# Side-chain changes in a nanobody designed against a bacterial DUF1971 protein

The target is a bacterial DUF1971 domain-containing protein, and the sequence used may represent one domain of it.

Target sequence: MTAPLPYRSTPVFDEETLPAALRASHSTKAGTWGLIRVIEGELKLTFPETGRTLLLAPGSPGQVNPGEIHFVTPLGPMRMQVDFHSLPPLPA

The binder is a nanobody (VHH) of 115 residues.

Starting sequence: QLQLVESGGGLVQAGGSMRLSCAASRNISDWEDGWHRQAPGKQRELVAKIVNGRTFYADSVKGRFTISRDNTKNTVYLQMNSLKVEDTAVYYCAAIDQDGLFEYWGQGTQVTVSS

Here is the predicted structure of the unmutated complex.
């Protein structure tokens, strides 16, 4: 079994360049999973529809499912990247 | 390449209404489209957005503002009712290509609400 490859990845963002789209009520396009990876620092991932939150850090990415409303909040200086997948991502 | 041009801003009395328009140079119907605003000395804040056919509003504008999109005209609207002095800001249109999260912004339109 091989890890799936993303069909696209974003540029690396930091706490100043993080797109406005990701700071409030965001969703991936239909049929797309997002894998949010933190390269440096910490990032809080929030799912407002359920109240679930995750702390993301290097080695601890967050998965978002298609249609799942979410947003991220930097907890200080950080660097991160989003991988987009057509199938559910697998553990590394 | 996307160009966004806002229009419809200006001066309005408190309690009044105003409609902002954002004309896109190409089809953005499957993008994340929205309005943000920045008051003097404040950080830019989300006002309203459309993502995957769903609308979201800042708490401060819920019930007063309505975002909509006319895909035949590649235009996103913000209808602002019951305007307050604290709604005074430069309003920016934004469209985000969800495949790479590339953000496109207009140059902004001033909305001034006088008492």
């Amino acid at each position: 079994m091989t890890a799936p490859l993303p069909y696209r990845s974003t540029p690396v963002f930091d706490e100043e360049t993080l797109p406005a789209a990701l700071r409030a009520s965001h969703s991936t396009k239909a049929g797309t999973w997002g894998l949010i990876r933190v390269i440096e620092g910490e990032l809080k991932l929030t799912f407002p529809e359920t109240g679930r939150t995750l702390l993301l850090a290097p080695g601890s990415p967050g998965q978002v499912n298609p249609g799942e409303i979410h947003f991220v909040t930097p907890l200080g200086p950080m660097r991160m990247q989003v991988d987009f997948h057509s199938l559910p991502p697998l553990p590394a | 390449q996307l160009q966004l041009v806002e229009s419809g801003g200006g001066l309005v009395q408190a309690g009044g209404s105003m409609r902002l328009s954002c004309a896109a140079s190409r089809n953005i119907s499957d993008w994340e489209d929205g309005w943000h605003r920045q008051a003097p000395g404040k950080q830019r804040e989300l006002v309203a957005k459309i993502v995957n056919g769903r609308t979201f509003y800042a708490d401060s504008v819920k019930g007063r503002f309505t975002i909509s999109r006319d895909n035949t005209k590649n235009t996103v609207y913000l209808q602002m009712n019951s305007l307050k002095v604290e709604d005074t800001a430069v309003y920016y249109c934004a469209a985000i290509d969800q495949d790479g999260l590339f953000e496109y912004w207009g140059q902004g339109t001033q909305v001034t609400v006088s008492s």

Residues are numbered sequentially along each chain, without an antibody numbering scheme. The site on the target comprises a short helix (A20–L22), the adjoining P19, the loop from A24 to A30, and nearby strand and loop residues including R8, T10, F13, E49, I69 and F84. The binder approaches it mainly through its CDR2 and CDR3 loops.

All structures and binding outcomes here come from computational assessment of predicted interfaces, and none is measured. Each trial makes one change to the baseline, the best design up to that point.

## 1. L101→Y

The change L101→Y in CDR3 is predicted to loosen the binder's hold on the target. In the baseline, L101 rests against a largely hydrophobic patch formed by target T10, F13, L22 and F84. The tyrosine variant cannot be placed reliably on the target, so its contacts offer no explanation. The starting design remains the baseline.

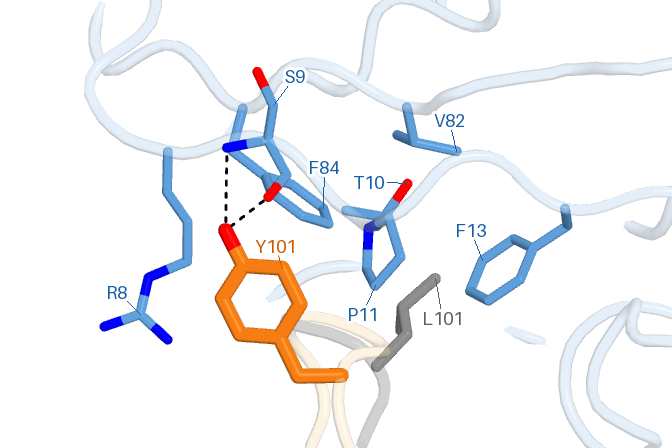
L101→Y beside target R8, T10, F13, V82 and F84, with the old side chain in gray, the new one in orange and target residues in blue. The close-ups each come from a single predicted structure, whose polar contacts are dashed; some don't hold up in repeat predictions, and the text doesn't count them.

## 2. F56→S

With F56→S in CDR2, the binder is expected to bind more loosely. F56 lies against target S25 and I69, whereas the serine variant has no dependable modelled position. Serine probably offers too little nonpolar surface to replace the ring, and F56 is kept.

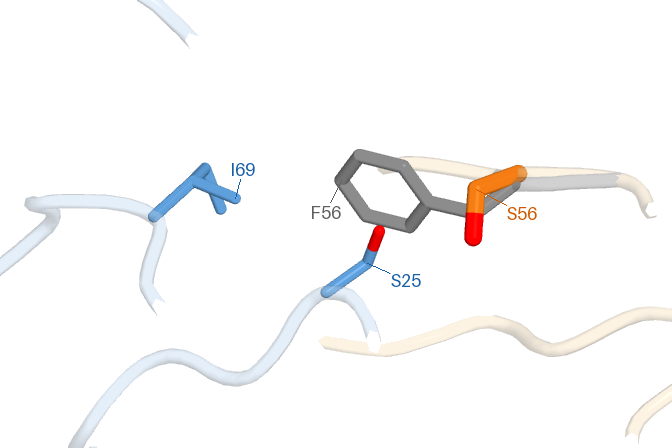
F56→S near target S25 and I69, with the variant laid onto the earlier design's pose.

## 3. G100→T

The G100→T variant is predicted to bind far more tightly than the baseline. Glycine and threonine alike only graze target R8, T10 and P11 from this CDR3 position, although binder I96 gains a contact with target P19.

Direct contacts do not account for so large an effect. One possibility is that the β-branched threonine restricts a backbone that glycine leaves flexible, holding CDR3 in a shape that fits the site. T100 is carried forward.

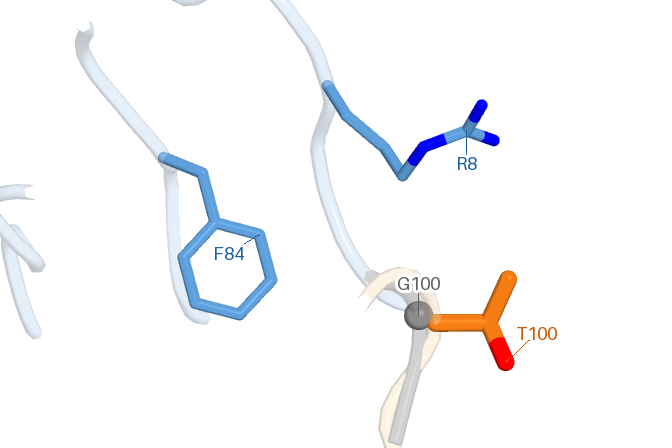
G100→T with target R8 and F84.

## 4. F56→I

Relative to the baseline, F56→I weakens the computed association. Isoleucine still meets target S25 and I69. Elsewhere, binder L46 reaches target A24, and binder R54 gains a hydrogen bond to the backbone of target G67.

These contacts do not explain the decline, but a flat ring may cover this surface better than a branched aliphatic chain. F56 stays.

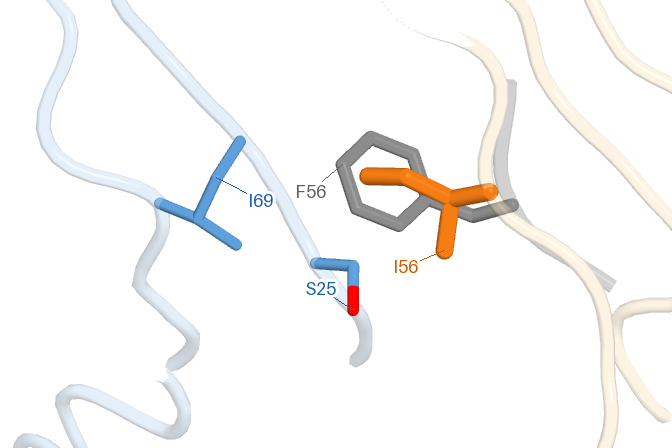
F56→I beside target S25 and I69.

## 5. Q98→V

The change Q98→V in CDR3 makes the modelled hold much looser. Q98 forms a hydrogen bond to the backbone of target S27 and lies along K29, and valine keeps only the K29 contact. Binder I96 also loses target P19, and binder L101 loses target V82.

A short, branched, nonpolar residue may suit this polar loop poorly and shift the rest of CDR3. Q98 is retained.

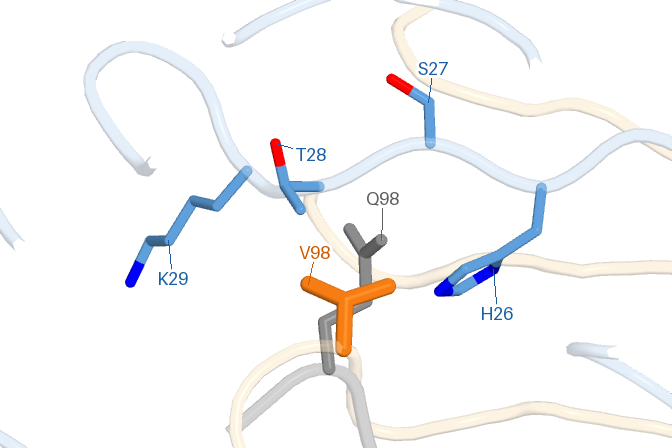
Q98→V beside target H26, S27, T28 and K29.

## 6. E32→Y

Once E32→Y is introduced in CDR1, the binder is predicted to bind far more loosely. E32 forms a hydrogen bond with target H26, and no trustworthy arrangement of the complex emerges with tyrosine. The bulky ring plausibly cannot reproduce the carboxylate's pairing with histidine. The baseline is unchanged.

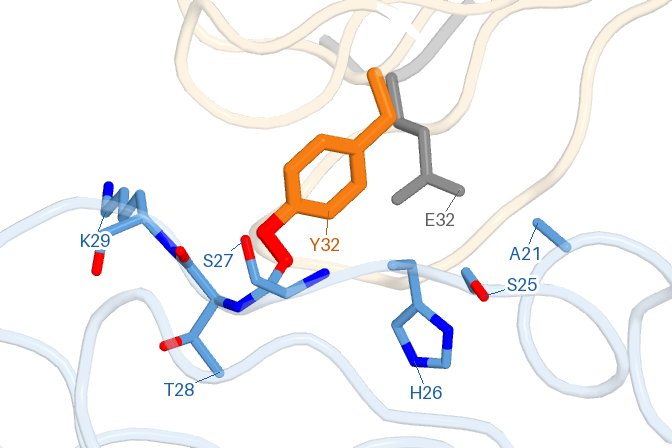
E32→Y with target A21 and S25 through K29.

## 7. F56→S

The F56→S variant, now made in the design carrying T100, is expected to bind far less tightly than the baseline. The ring that covers target S25 and I69 is removed, and the binder's placement is again uncertain. The result agrees in direction with trial 2, suggesting that T100 does not make the ring dispensable. F56 remains.

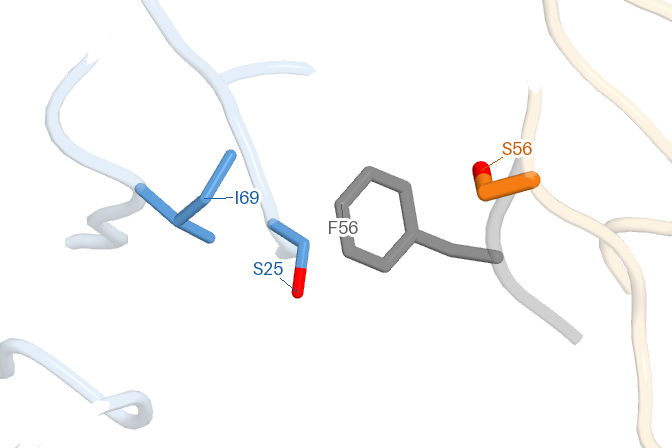
F56→S next to target S25 and I69.

## 8. I96→M

Compared with the baseline, I96→M in CDR3 strengthens the predicted association. Isoleucine touches target P19 and A21, and methionine keeps these while extending to L22. Binder E32 also settles against target A21 and H26.

The longer, more flexible side chain appears to follow the nonpolar face of the helix more closely. M96 joins T100 in the baseline.

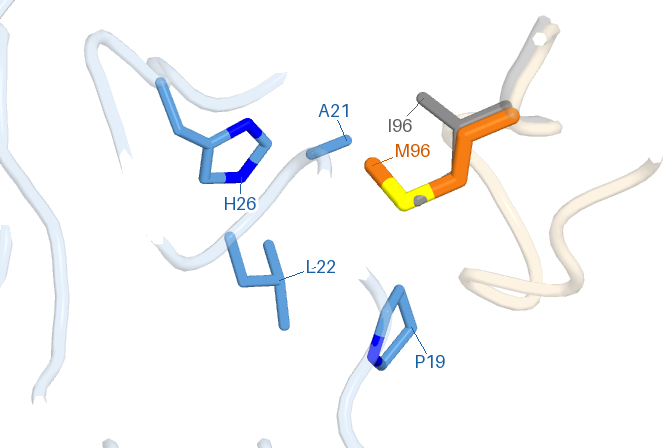
I96→M among target P19, A21, L22 and H26.

## 9. V51→Q

The change V51→Q in CDR2 loosens the computed hold. Valine sits against target S27, and glutamine adds hydrogen bonds to that residue's side chain and backbone. However, binder N52 loses its own hydrogen bond to S27, while binder K49 and E32 lose their packing against target S25 and H26, respectively.

Glutamine seems to compete for a partner that is already satisfied, disturbing its neighbours in the process. V51 is kept.

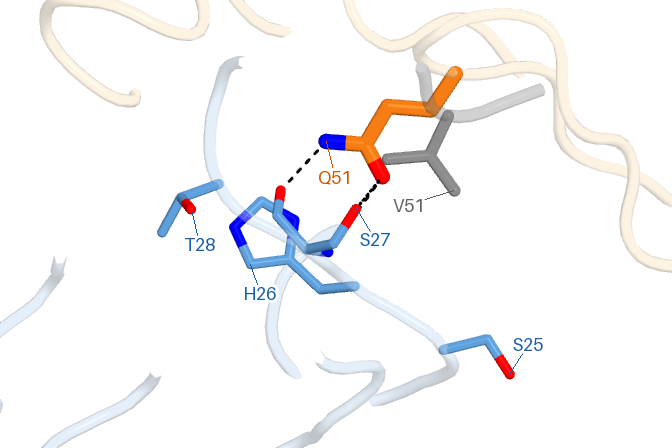
V51→Q with target S25, H26, S27 and T28.

## 10. F56→V

With F56→V in place, the binder is predicted to bind more loosely. Valine contacts target S25 but falls short of I69, and binder E32 no longer packs against target H26. Together with the serine and isoleucine results, this suggests that the position needs the breadth of a ring as well as hydrophobicity. The change is set aside.

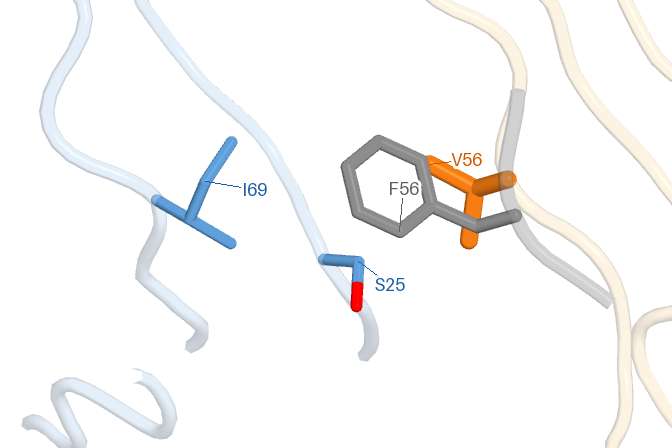
F56→V near target S25 and I69.

## 11. E32→L

The E32→L variant has a far lower predicted affinity than the baseline. Here E32 rests against target A21 and H26 and hydrogen-bonds to the latter. Leucine is of broadly similar size but has no polar group for that bond, which may explain the loss, although the variant's binding geometry is unresolved. E32 stays.

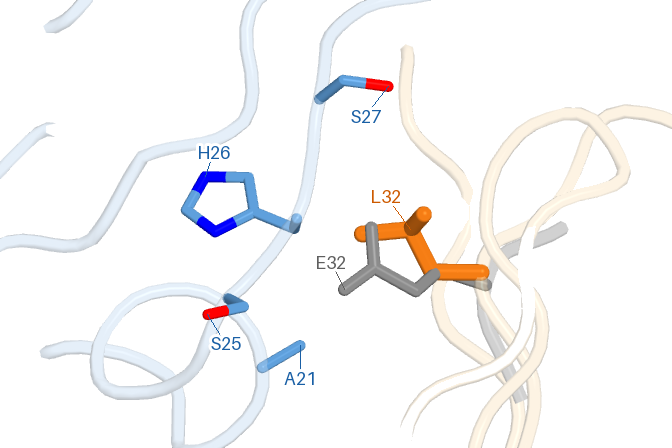
E32→L beside target A21, S25, H26 and S27.

## 12. Q98→R

Relative to the baseline, Q98→R weakens the modelled association. In this baseline Q98 shows only its contact with target K29. Arginine keeps it and adds hydrogen bonds to the backbone of target S27 and T28, while binder E32 also bonds to the S27 backbone. Packing is lost between binder E32 and target A21, binder R54 and target I69, and binder D99 and target R8.

Accommodating a long, positive side chain beside K29 may cost more than the new bonds return. Q98 is retained.

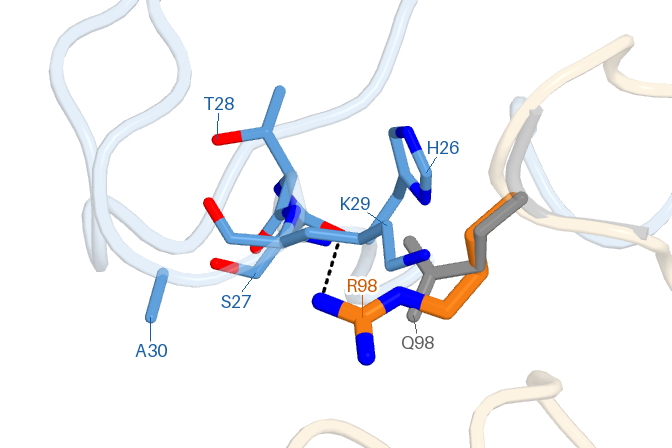
Q98→R along target residues H26 through A30.

## 13. G53→E

The change G53→E in CDR2 leaves the predicted hold about the same. Neither residue makes a persistent contact with the target, which probably explains the tolerance. Binder E32 loses its packing against target H26 at no evident cost. The baseline keeps G53.

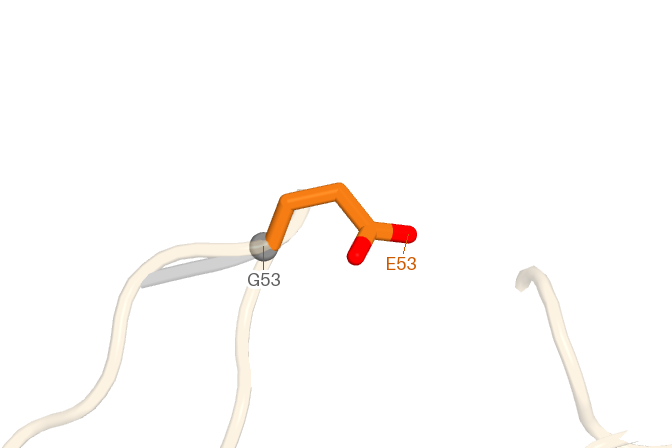
G53→E, with no target residue close enough to be drawn.

## 14. E32→K

Once E32→K is made, the binder is expected to bind far more loosely. The glutamate that meets target A21 and hydrogen-bonds to H26 gives way to a longer residue of opposite charge, and the complex cannot be modelled with confidence. Like tyrosine and leucine, lysine lacks the carboxylate that H26 appears to favor. E32 remains.

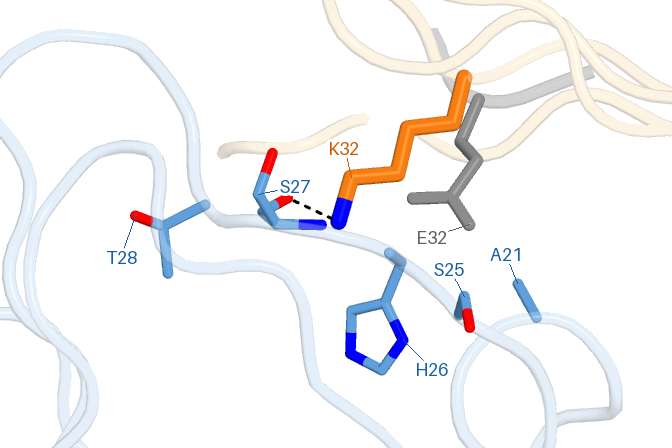
E32→K with target A21 and S25 through T28.

## 15. E103→V

The E103→V variant is computed to bind far less tightly than the baseline. E103, in CDR3, lies against target P19 and A20 and hydrogen-bonds to the backbone of A20 and A21. Backbone NH groups at the start of a helix are natural partners for a carboxylate.

Valine cannot cap a helix in this way, a likely cause of the loss, though its own contacts are uncertain. E103 is kept.

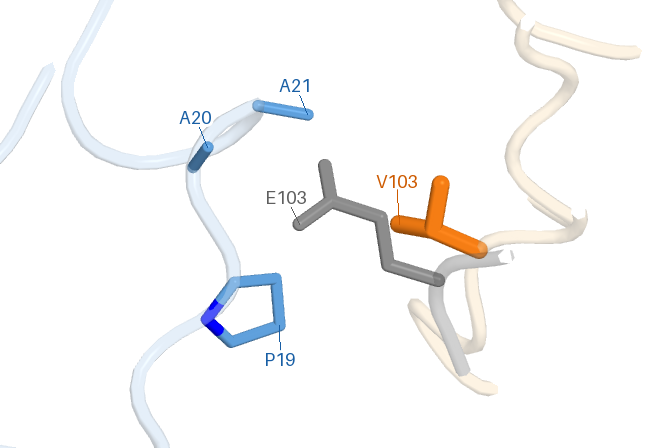
E103→V beside target P19, A20 and A21.

## 16. L101→Y

Against the present baseline, L101→Y strengthens the predicted association. Tyrosine preserves leucine's contacts with target T10, F13, L22, V82 and F84, and also reaches H26, with which it packs and forms a hydrogen bond. Binder F102 gains a contact with target P11, while binder D99 loses its packing against target R8. The ring appears to cover the hydrophobic patch while its hydroxyl finds a polar partner at the edge.

The same change is unfavorable in trial 1, where the binder lacks T100 and M96. These residues may position CDR3 to accept the larger side chain, but no variant separates their roles. Y101 is carried forward.

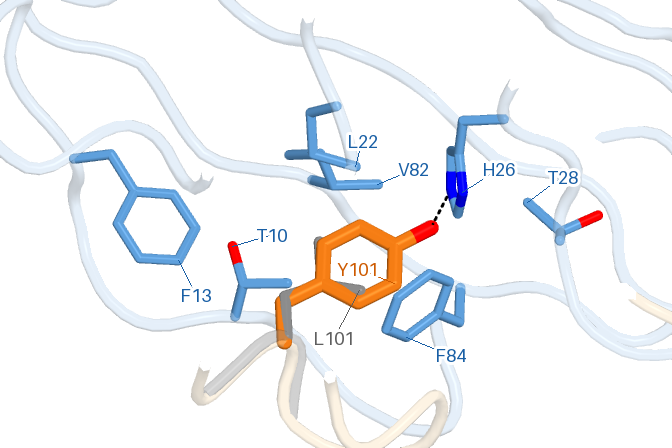
L101→Y among target T10, F13, L22, H26, V82 and F84.

## 17. Y101→Q

The change Y101→Q greatly loosens the modelled hold. Glutamine touches only target T10 and F84, giving up F13, L22, V82 and H26, including the hydrogen bond. Binder E32 also loses target A21, and binder F102 loses target P11. A flexible amide is probably a poor match for so nonpolar a patch. Y101 stays.

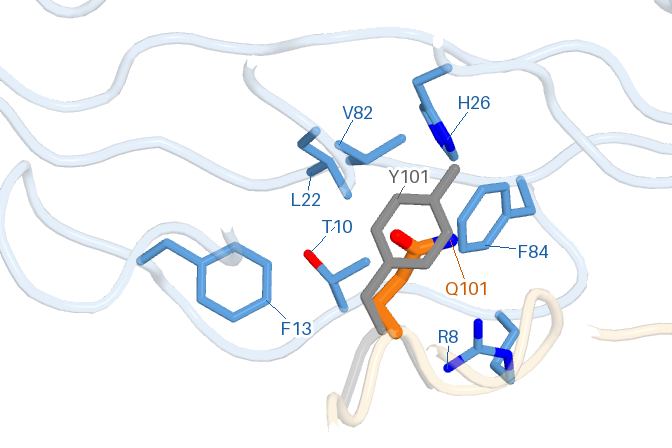
Y101→Q with target R8, T10, F13, L22, H26, V82 and F84.

## 18. Q98→E

With Q98→E, the binder is predicted to bind about as before. Glutamate stays against target K29 but lacks the hydrogen bond to the S27 backbone that Q98 makes in this baseline. Binder V51 gains a contact with target H26, and binder N52 bonds to the S27 backbone.

Glutamate has nearly the shape of glutamine, so length and polarity may matter more here than that particular bond. The baseline keeps Q98.

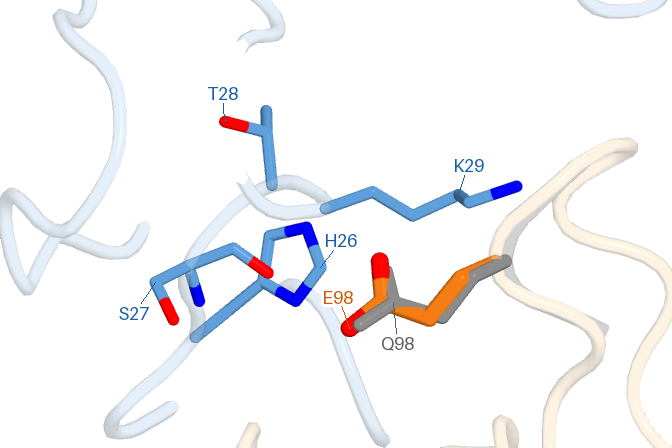
Q98→E beside target H26, S27, T28 and K29.

## The final design and the target's preferences

The best design overall is that of trial 16, which carries G100→T, I96→M and L101→Y and is predicted to bind far more tightly than the start. Its interface is modelled with confidence, although real binding is untested.

Final sequence: QLQLVESGGGLVQAGGSMRLSCAASRNISDWEDGWHRQAPGKQRELVAKIVNGRTFYADSVKGRFTISRDNTKNTVYLQMNSLKVEDTAVYYCAAMDQDTYFEYWGQGTQVTVSS

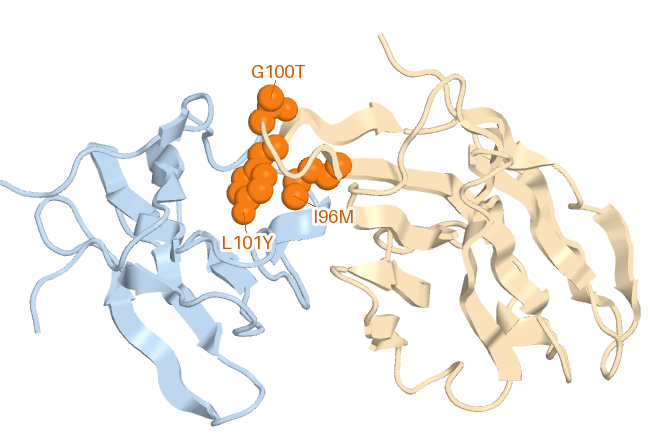
The whole final complex, with the target in pale blue, the binder in pale orange and the side chains that differ from the start as orange spheres.

In CDR3, the predictions favor methionine at 96, against the target helix, and threonine over glycine at 100. With both present, they favor tyrosine at 101, spanning the hydrophobic patch and reaching target H26. Without them leucine is preferred, so a change rejected in one background can merit retesting in another.

The predictions also favor glutamate at binder position 32, facing target H26, and at 103, facing the start of the helix. Binder position 56 does best with phenylalanine over target S25 and I69, and 51 with valine rather than glutamine. Position 98 accepts glutamine or glutamate, and 53 tolerates glutamate. The modelled salt bridges from binder R54 to target E49 and from binder D99 to target K29 persist, but no trial tests them.

The changes to avoid, on these predictions, are removing the carboxylate at 32 or 103, shrinking the aromatic residue at 56, placing glutamine at 101, and placing valine or arginine at 98. Added hydrogen bonds do not by themselves improve predicted binding, particularly when neighbouring contacts are lost along the way.